The target is a KANL3/Tex30 alpha/beta hydrolase-like domain-containing protein from Mycobacteriales: MPELEGPDAPAQIELGGGVAFLHTPSIPSRGGLALTHGAGGNCESVLLQRIASVWTAAGFTVLRFDLPFRVRKPKGPPHPSRSAEDRLGIASAIELLRAETSGFIAFGGHSYGGRQGSMMAAERPGVVDGLVLTSYPLHPPGKPEKARTQHLPELRTPTVVVHGTKDPFGTTDELSAALALVPAPTLLVDLDGAGHDLAAIKYDTAAKTLAAAVSLFGSVQSDGTVVVPLFDPSR

The starting design is an 81-residue minibinder: MTRYKLRLYRGDEYLGEGEFESAEESFEQFDLLRPDLFEPFGSPDLTSMSDEEIAEFLERNGLTVEVEATYPDGRTEVFRE

This is the structural model for those sequences.
């Protein structure tokens, strides 16, 4: 099913010198999702627009934003010297989103953006209530022994991973083993036959991210806080 | 698909290049494809380094990378870092 802009077109706002897109649900917001792209993309990608459409329809305020490296240059991969700046950009997006809505605040990121967000969450426990990672780039193609897992034992944020079974940056078995290092609840969703780019309609990625988030985050409770459901289809 | 070419320099000296079909982990993929280019600098294993460690390695050795993206329509753009 195509996920096109409709009467719920997002507001364009400024974040860090670039343009971001704020999707406001037609019902009172029940929480938020800050959503960003991978090394080859930007926040206007089809995948992110579909995720935003599905989550907004479910009652979540969604902020799609470009990482600082993309704001600086419209094309090309991130340079390693700027990765810490990209993590600061993620934190800024989350802060902006918390000013726009209350409740459970998740961060979602594709590939590189997801890895940077997971590293930020490991560095700053509690900065975000949940992670939704698509196509997590676990290791370079052909080198599973080079998995980048050093921050995972410090990641105390409930984490959903949605991953293609043919992704060259890690198999789902390898992802499952890596997630076992995470001391918080995790959920891995396999998209059979999908590669690294999860935008094809047949994989239904956007719906899968929401269903997984509802499943995992809906069951999580923290001491002294009330768990707010991420999804209420009756509304 | 957009293709990416990374060109390695030391100062003005061109050292070599590699071409990839993904922007993800591009420096790691570059090292895997062309370890010969990094051998004079101690045969590092960029795949085992954090982004910050890769950046320090490049800076300490005076290395810069030029990226060329070739889009599906054949247009190209060059980025210097």
């Amino acid at each position: 099913m195509p996920e096109l802009e409709g009467p719920d077109a997002p507001a364009q706002i400024e974040l860090g010198g670039g343009v971001a897109f704020l999707h406001t649900p037609s019902i009172p917001s029940r929480g938020g999702l800050a959503l960003t792209h991978g090394a080859g993309g930007n926040c206007e990608s089809v995948l992110l627009q579909r995720i935003a459409s599905v989550w907004t329809a479910a009652g979540f305020t969604v902020l799609r934003f470009d990482l600082p490296f993309r704001v600086r240059k419209p094309k090309g991969p991130p340079h390693p010297s700027r990765s810490a700046e990209d993590r600061l950009g993620i934190a800024s997006a989350i802060e902006l989103l918390r000013a726009e809505t209350s409740g459970f605040i998740a961060f979602g990121g594709h590939s590189y953006g997801g890895r940077q967000g997971s590293m930020m969450a490991a560095e700053r426990p509690g900065v975000v209530d949940g992670l939704v990672l698509t196509s997590y780039p676990l290791h370079p193609p052909g080198k599973p022994e080079k998995a980048r897992t050093q921050h995972l034992p410090e990641l105390r944020t409930p984490t959903v991973v949605v991953h293609g079974t043919k992704d060259p940056f890690g198999t789902t078995d390898e992802l499952s083993a890596a997630l076992a290092l995470v001391p918080a609840p995790t959920l891995l969703v396999d998209l059979d036959g999908a590669g690294h780019d999860l935008a094809a309609i047949k994989y239904d990625t956007a719906a899968k991210t929401l269903a997984a988030a509802v499943s995992l985050f809906g069951s999580v409770q923290s001491d002294g806080t009330v768990v707010v459901p991420l999804f209420d289809p009756s509304r | 698909m957009t293709r990416y070419k990374l060109r390695l320099y030391r100062g003005d000296e061109y050292l070599g290049e590699g071409e990839f079909e993904s922007a993800e982990e591009s420096f790691e993929q570059f090292d895997l494809l062309r370890p010969d280019l990094f051998e004079p600098f101690g045969s590092p294993d960029l795949t085992s380094m954090s982004d910050e460690e890769i950046a320090e390695f490049l800076e300490r050795n005076g290395l810069t990378v030029e990226v060329e993206a070739t889009y599906p329509d054949g247009r190209t753009e060059v980025f210097r870092e």

The site consists mostly of target loops. Pro77, Pro80, Pro140 and Phe169 offer nonpolar surface, while Lys73, Arg87, Arg115, Lys146 and Arg148 supply positive charge. However plausible, the structures and binding effects described here are computed predictions, not measurements.

## Variant 1: position 25

What does tryptophan's smaller aromatic relative, tyrosine, in place of the binder's Glu25 do to affinity?

Result: It raises predicted affinity greatly. The loop glutamate forms salt bridges with target Arg115 and Arg148 and touches Phe169. Tyrosine gives up those bridges but hydrogen-bonds to the backbone of target Pro137 and lies against Pro137, His139, Pro140, Arg148 and Phe169. This broad fit apparently outweighs the charge pairing. Tyr25 is carried forward.

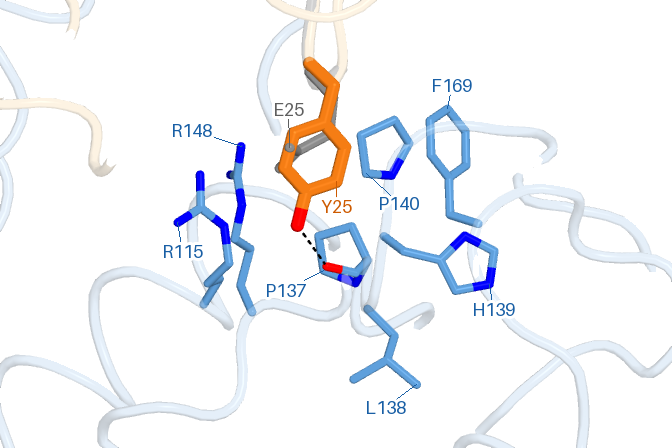
Tyrosine (orange) in place of Glu25 (gray), with target residues in blue, including Pro137, Arg148 and Phe169. Only one of the repeated predictions is pictured each time, with dashes for its possible hydrogen bonds; some don't hold up in repeat predictions, and the text doesn't count them.

## Variant 2: position 28

With arginine in place of Glu28, would the complex be more or less stable?

Result: Much less stable, by prediction. Glu28, in the binder's first helix, contacts target Pro140 and pairs with Arg148. The variant cannot be placed reliably, so charge repulsion is only a likely explanation. Glu28 stays.

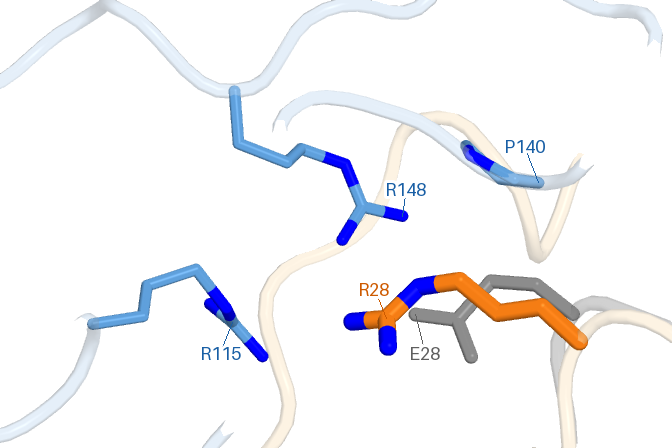
Arginine in place of Glu28, overlaid on the earlier design's pose near target Arg115, Pro140 and Arg148.

## Variant 3: positions 24 and 51

Do histidine in place of Glu24 and glutamate in place of Asp51 strengthen the binder's hold?

Result: No, predicted binding gets far weaker. Loop residue Glu24 hydrogen-bonds to target Ser111 and the Tyr112 backbone. Asp51, in the third helix, bonds to target Ser83 and Gln116 and pairs with Arg115. No dependable bound structure emerges, and this pairing cannot assign blame to either mutation. The variant is dropped.

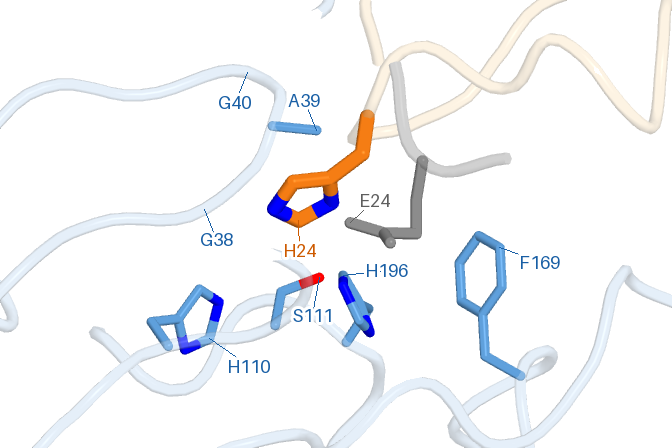
Histidine in place of Glu24, overlaid on the earlier design's pose near target Ala39, Ser111 and His196.

## Variant 4: positions 22 and 51

Is a variant with tyrosine in place of Ser22 and glutamate in place of Asp51 likely to gain or lose affinity?

Result: Likely to gain it. In the binder's loop, serine touches only target Phe169, whereas tyrosine also reaches Pro168. Glu51 keeps the links to target Arg115 and Gln116 but loses the Ser83 hydrogen bond. The added ring packing may help, though the two effects cannot be separated. Both mutations are carried forward.

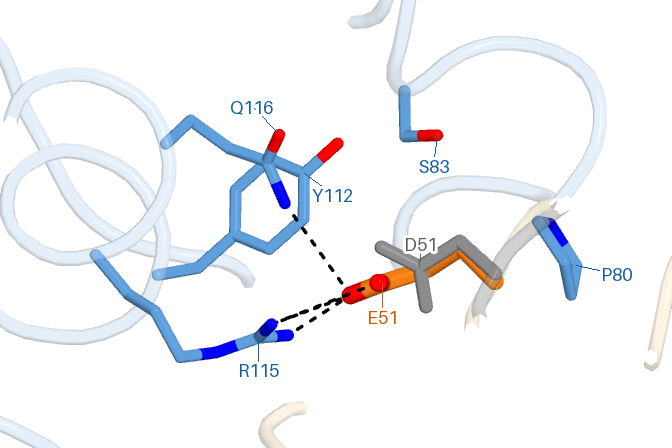
Glutamate in place of Asp51, beside target Pro80, Ser83, Arg115 and Gln116.

## Variant 5: position 28

In this updated design, what does arginine in place of Glu28 do to affinity?

Result: It sharply reduces predicted affinity. The contact with target Pro140 and the bridge to Arg148 disappear, and the new positive charge sits near target Arg115 and Arg148, which probably repel it. Binder Thr47 and Glu51 also lose hydrogen bonds. Glu28 stays.

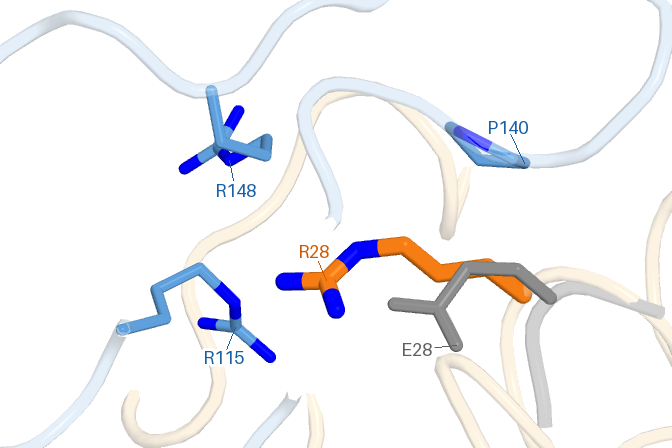
Arginine in place of Glu28, beside target Arg115, Pro140 and Arg148.

## Variant 6: position 69

Would isoleucine in place of Ala69 make the complex more or less stable?

Result: More stable, as modelled. Alanine, on the binder's third strand, makes no lasting target contact. Isoleucine reaches target Lys75 and Gly76, and this extra packing plausibly explains the gain. Ile69 joins the best design so far.

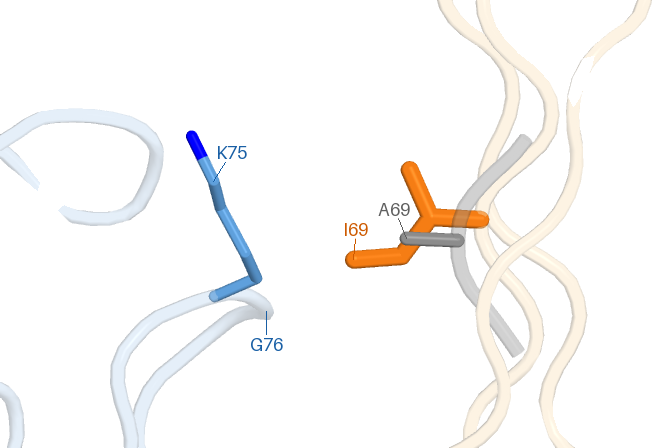
Isoleucine in place of Ala69, beside target Lys75 and Gly76.

## Variant 7: position 77

Does aspartate in place of the binder's Glu77 strengthen binding?

Result: No, predicted binding stays roughly where it was. On the fourth strand, either acid only grazes target Lys75, so length seems to matter little. Glu77 is retained.

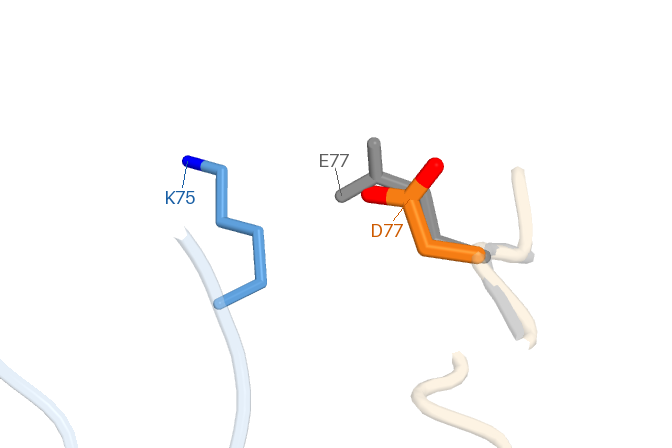
Aspartate in place of Glu77, near target Lys75.

## Variant 8: position 28

Is the binder likely to gain or lose affinity with isoleucine in place of Glu28?

Result: Likely neither; predicted affinity holds. Isoleucine gives up the salt bridge to target Arg148 but still rests on Pro140. This suggests that nonpolar packing can suffice here. The best design so far keeps Glu28.

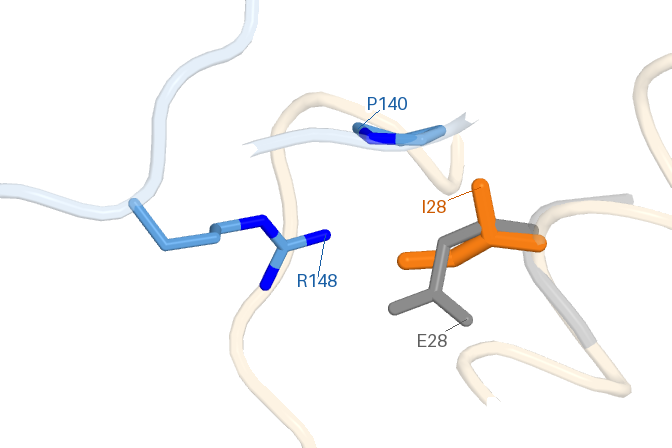
Isoleucine in place of Glu28, beside target Pro140 and Arg148.

## Variant 9: position 24

What does asparagine in place of Glu24 do to affinity?

Result: It reduces predicted affinity severely. Glu24 hydrogen-bonds to target Ser111 and the backbones of Ala39 and Tyr112, while nestling against Phe169 and His196. The variant's placement is uncertain, but a shorter, neutral side chain probably cannot sustain that network. Glu24 stays.

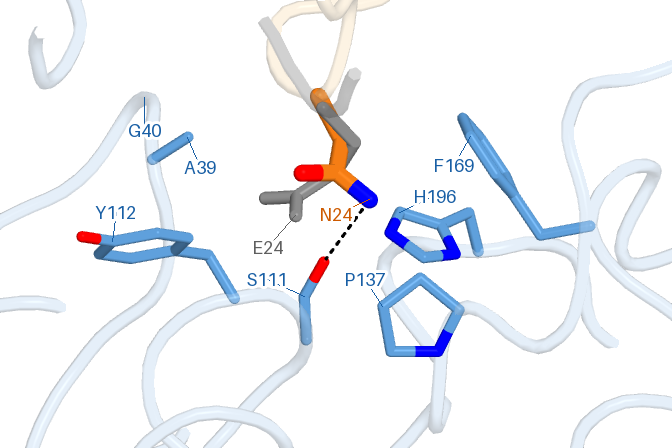
Asparagine in place of Glu24, near target Ala39, Ser111, Tyr112 and His196.

## Variant 10: position 48

With glutamate in place of Ser48, would the complex be more or less stable?

Result: About equally stable, by prediction. This loop position trades a hydrogen bond to target Lys146 for a salt bridge and packing with the same lysine. Meanwhile, binder Thr47 loses its backbone hydrogen bond to target Arg148, perhaps cancelling any benefit. Ser48 is retained.

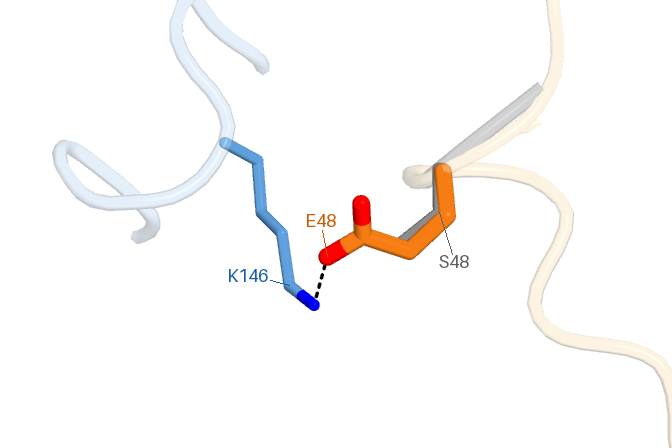
Glutamate in place of Ser48, beside target Lys146.

## Variant 11: positions 23 and 69

Do methionine in place of Ala23 and tryptophan in place of Ile69 tighten the binder's grip?

Result: No, computed binding is about the same. In the loop, methionine adds target Gly40 and Gly76 to alanine's contacts with Ala39 and Pro77. Tryptophan meets target Lys75 and Gly76, as isoleucine does. The contacts do not explain why the extra packing brings no gain. Neither mutation is kept.

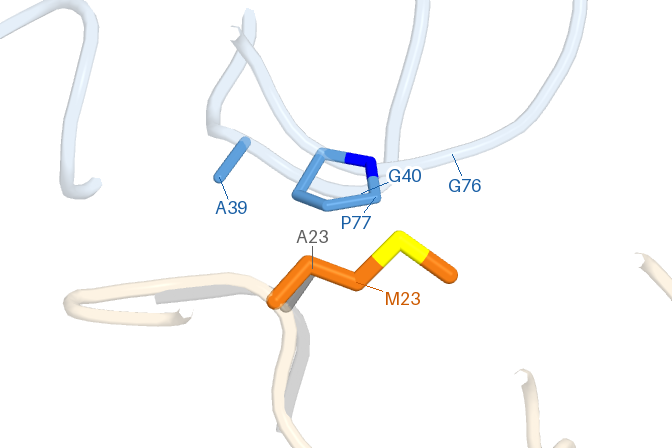
Methionine in place of Ala23, beside target Ala39, Gly40, Gly76 and Pro77.

## Variant 12: position 28

Is a variant with aspartate in place of Glu28 likely to gain or lose affinity?

Result: It is predicted to lose a great deal. Aspartate keeps the bridge to target Arg148 but no longer touches Pro140. The binder shifts, and its Tyr4, Tyr22 and Ala23 lose contacts while other contacts form. Since isoleucine is tolerated, reaching Pro140 appears more important than negative charge. Glu28 stays.

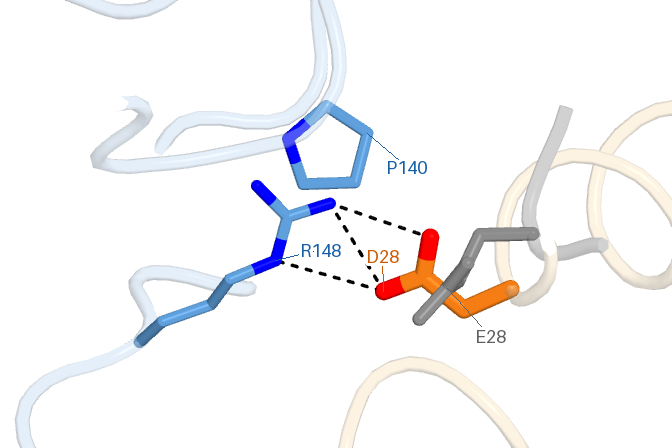
Aspartate in place of Glu28, near target Pro140 and Arg148.

## Variant 13: positions 55 and 81

What do leucine in place of Ala55 and leucine in place of Glu81 do to affinity?

Result: They reduce predicted affinity. In the third helix, Leu55 keeps contact with target Ser81 but loses Pro80. At the binder's end, Leu81 keeps target His79 and gains Pro77 but forfeits the salt bridge to Lys73. Either loss could be responsible, and both mutations are dropped.

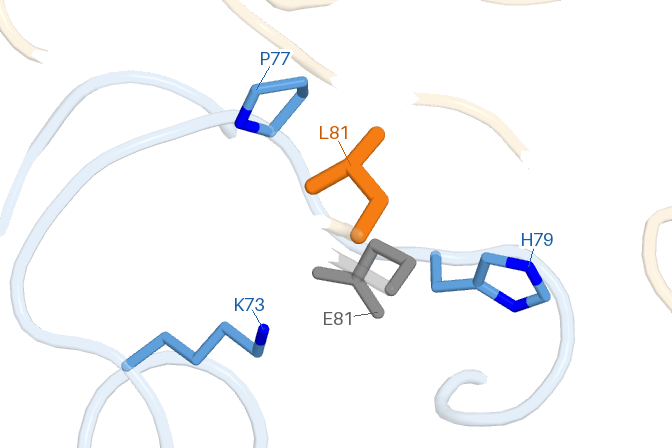
Leucine in place of Glu81, near target Lys73, Pro77 and His79.

## Variant 14: position 22

Would leucine in place of Tyr22 make the complex more or less stable?

Result: Far less stable, as modelled. Leucine still meets target Phe169 but exchanges Pro168 for Pro141. The binder moves, pulling its Tyr4 and Ala23 off target Pro77. The tyrosine ring may help set this design's orientation, and it stays.

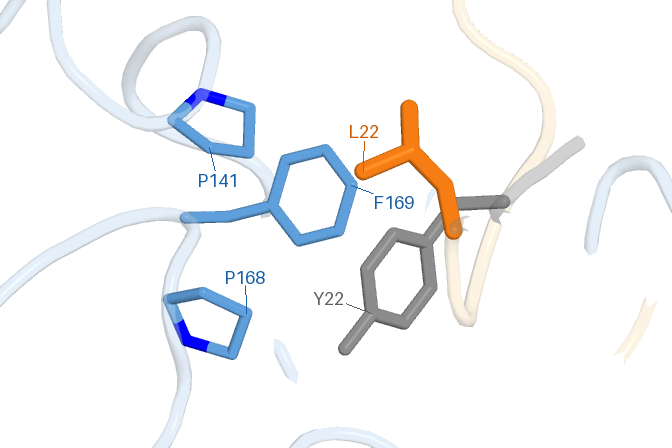
Leucine in place of Tyr22, near target Pro141, Pro168 and Phe169.

## Variant 15: position 51

Does valine in place of Glu51 strengthen the binder's hold?

Result: No, predicted binding gets weaker. Valine preserves packing against target Pro80 and Ser83 but loses the Arg115 salt bridge and Gln116 hydrogen bond. Binder Glu52 also loses its bond to target Ser83. Those polar links probably favor an acid here, and Glu51 stays.

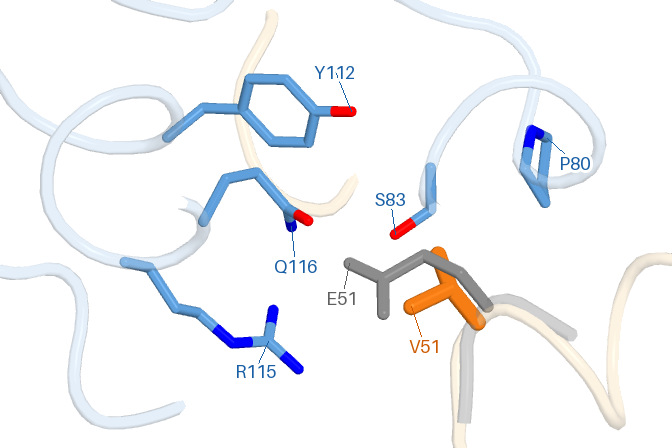
Valine in place of Glu51, beside target Pro80, Ser83, Arg115 and Gln116.

## What the predictions favor

The best design overall is variant 6: MTRYKLRLYRGDEYLGEGEFEYAEYSFEQFDLLRPDLFEPFGSPDLTSMSEEEIAEFLERNGLTVEVEITYPDGRTEVFRE

It carries Tyr22, Tyr25, Glu51 and Ile69. Its interface is confidently modelled, and it is predicted to bind far better than the starting design.

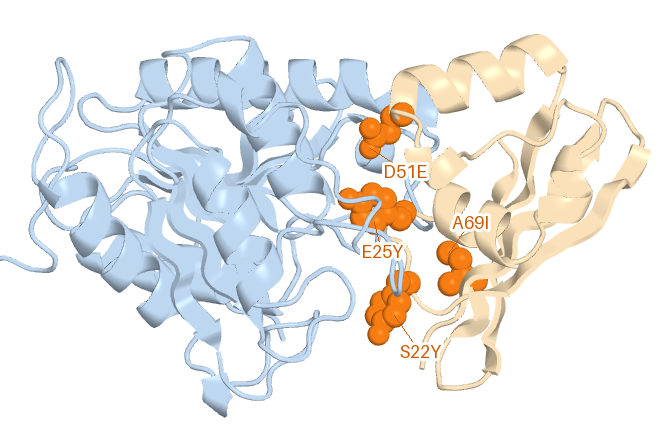
The final complex, with the target pale blue, the binder pale orange and side chains that differ from the start as orange spheres.

The predictions favor a binder anchored by one loop: Glu24 for hydrogen bonds around target Ser111, Tyr25 for packing and backbone bonding around target Pro137, and Tyr22 against target Pro168 and Phe169. Binder position 28 is best filled by a side chain that reaches target Pro140, such as glutamate or isoleucine. An acid at position 51 suits target Arg115 and Gln116, and a hydrophobic residue larger than alanine at position 69 suits target Lys75 and Gly76.

The predictions disfavor arginine or aspartate at binder position 28, asparagine at 24, leucine at 22 and valine at 51. Histidine at 24 and leucines at 55 and 81 are also suspect, though tested only in double mutants. Despite this target's positive charge, a salt bridge alone does not ensure better predicted binding: the side chain also has to fit.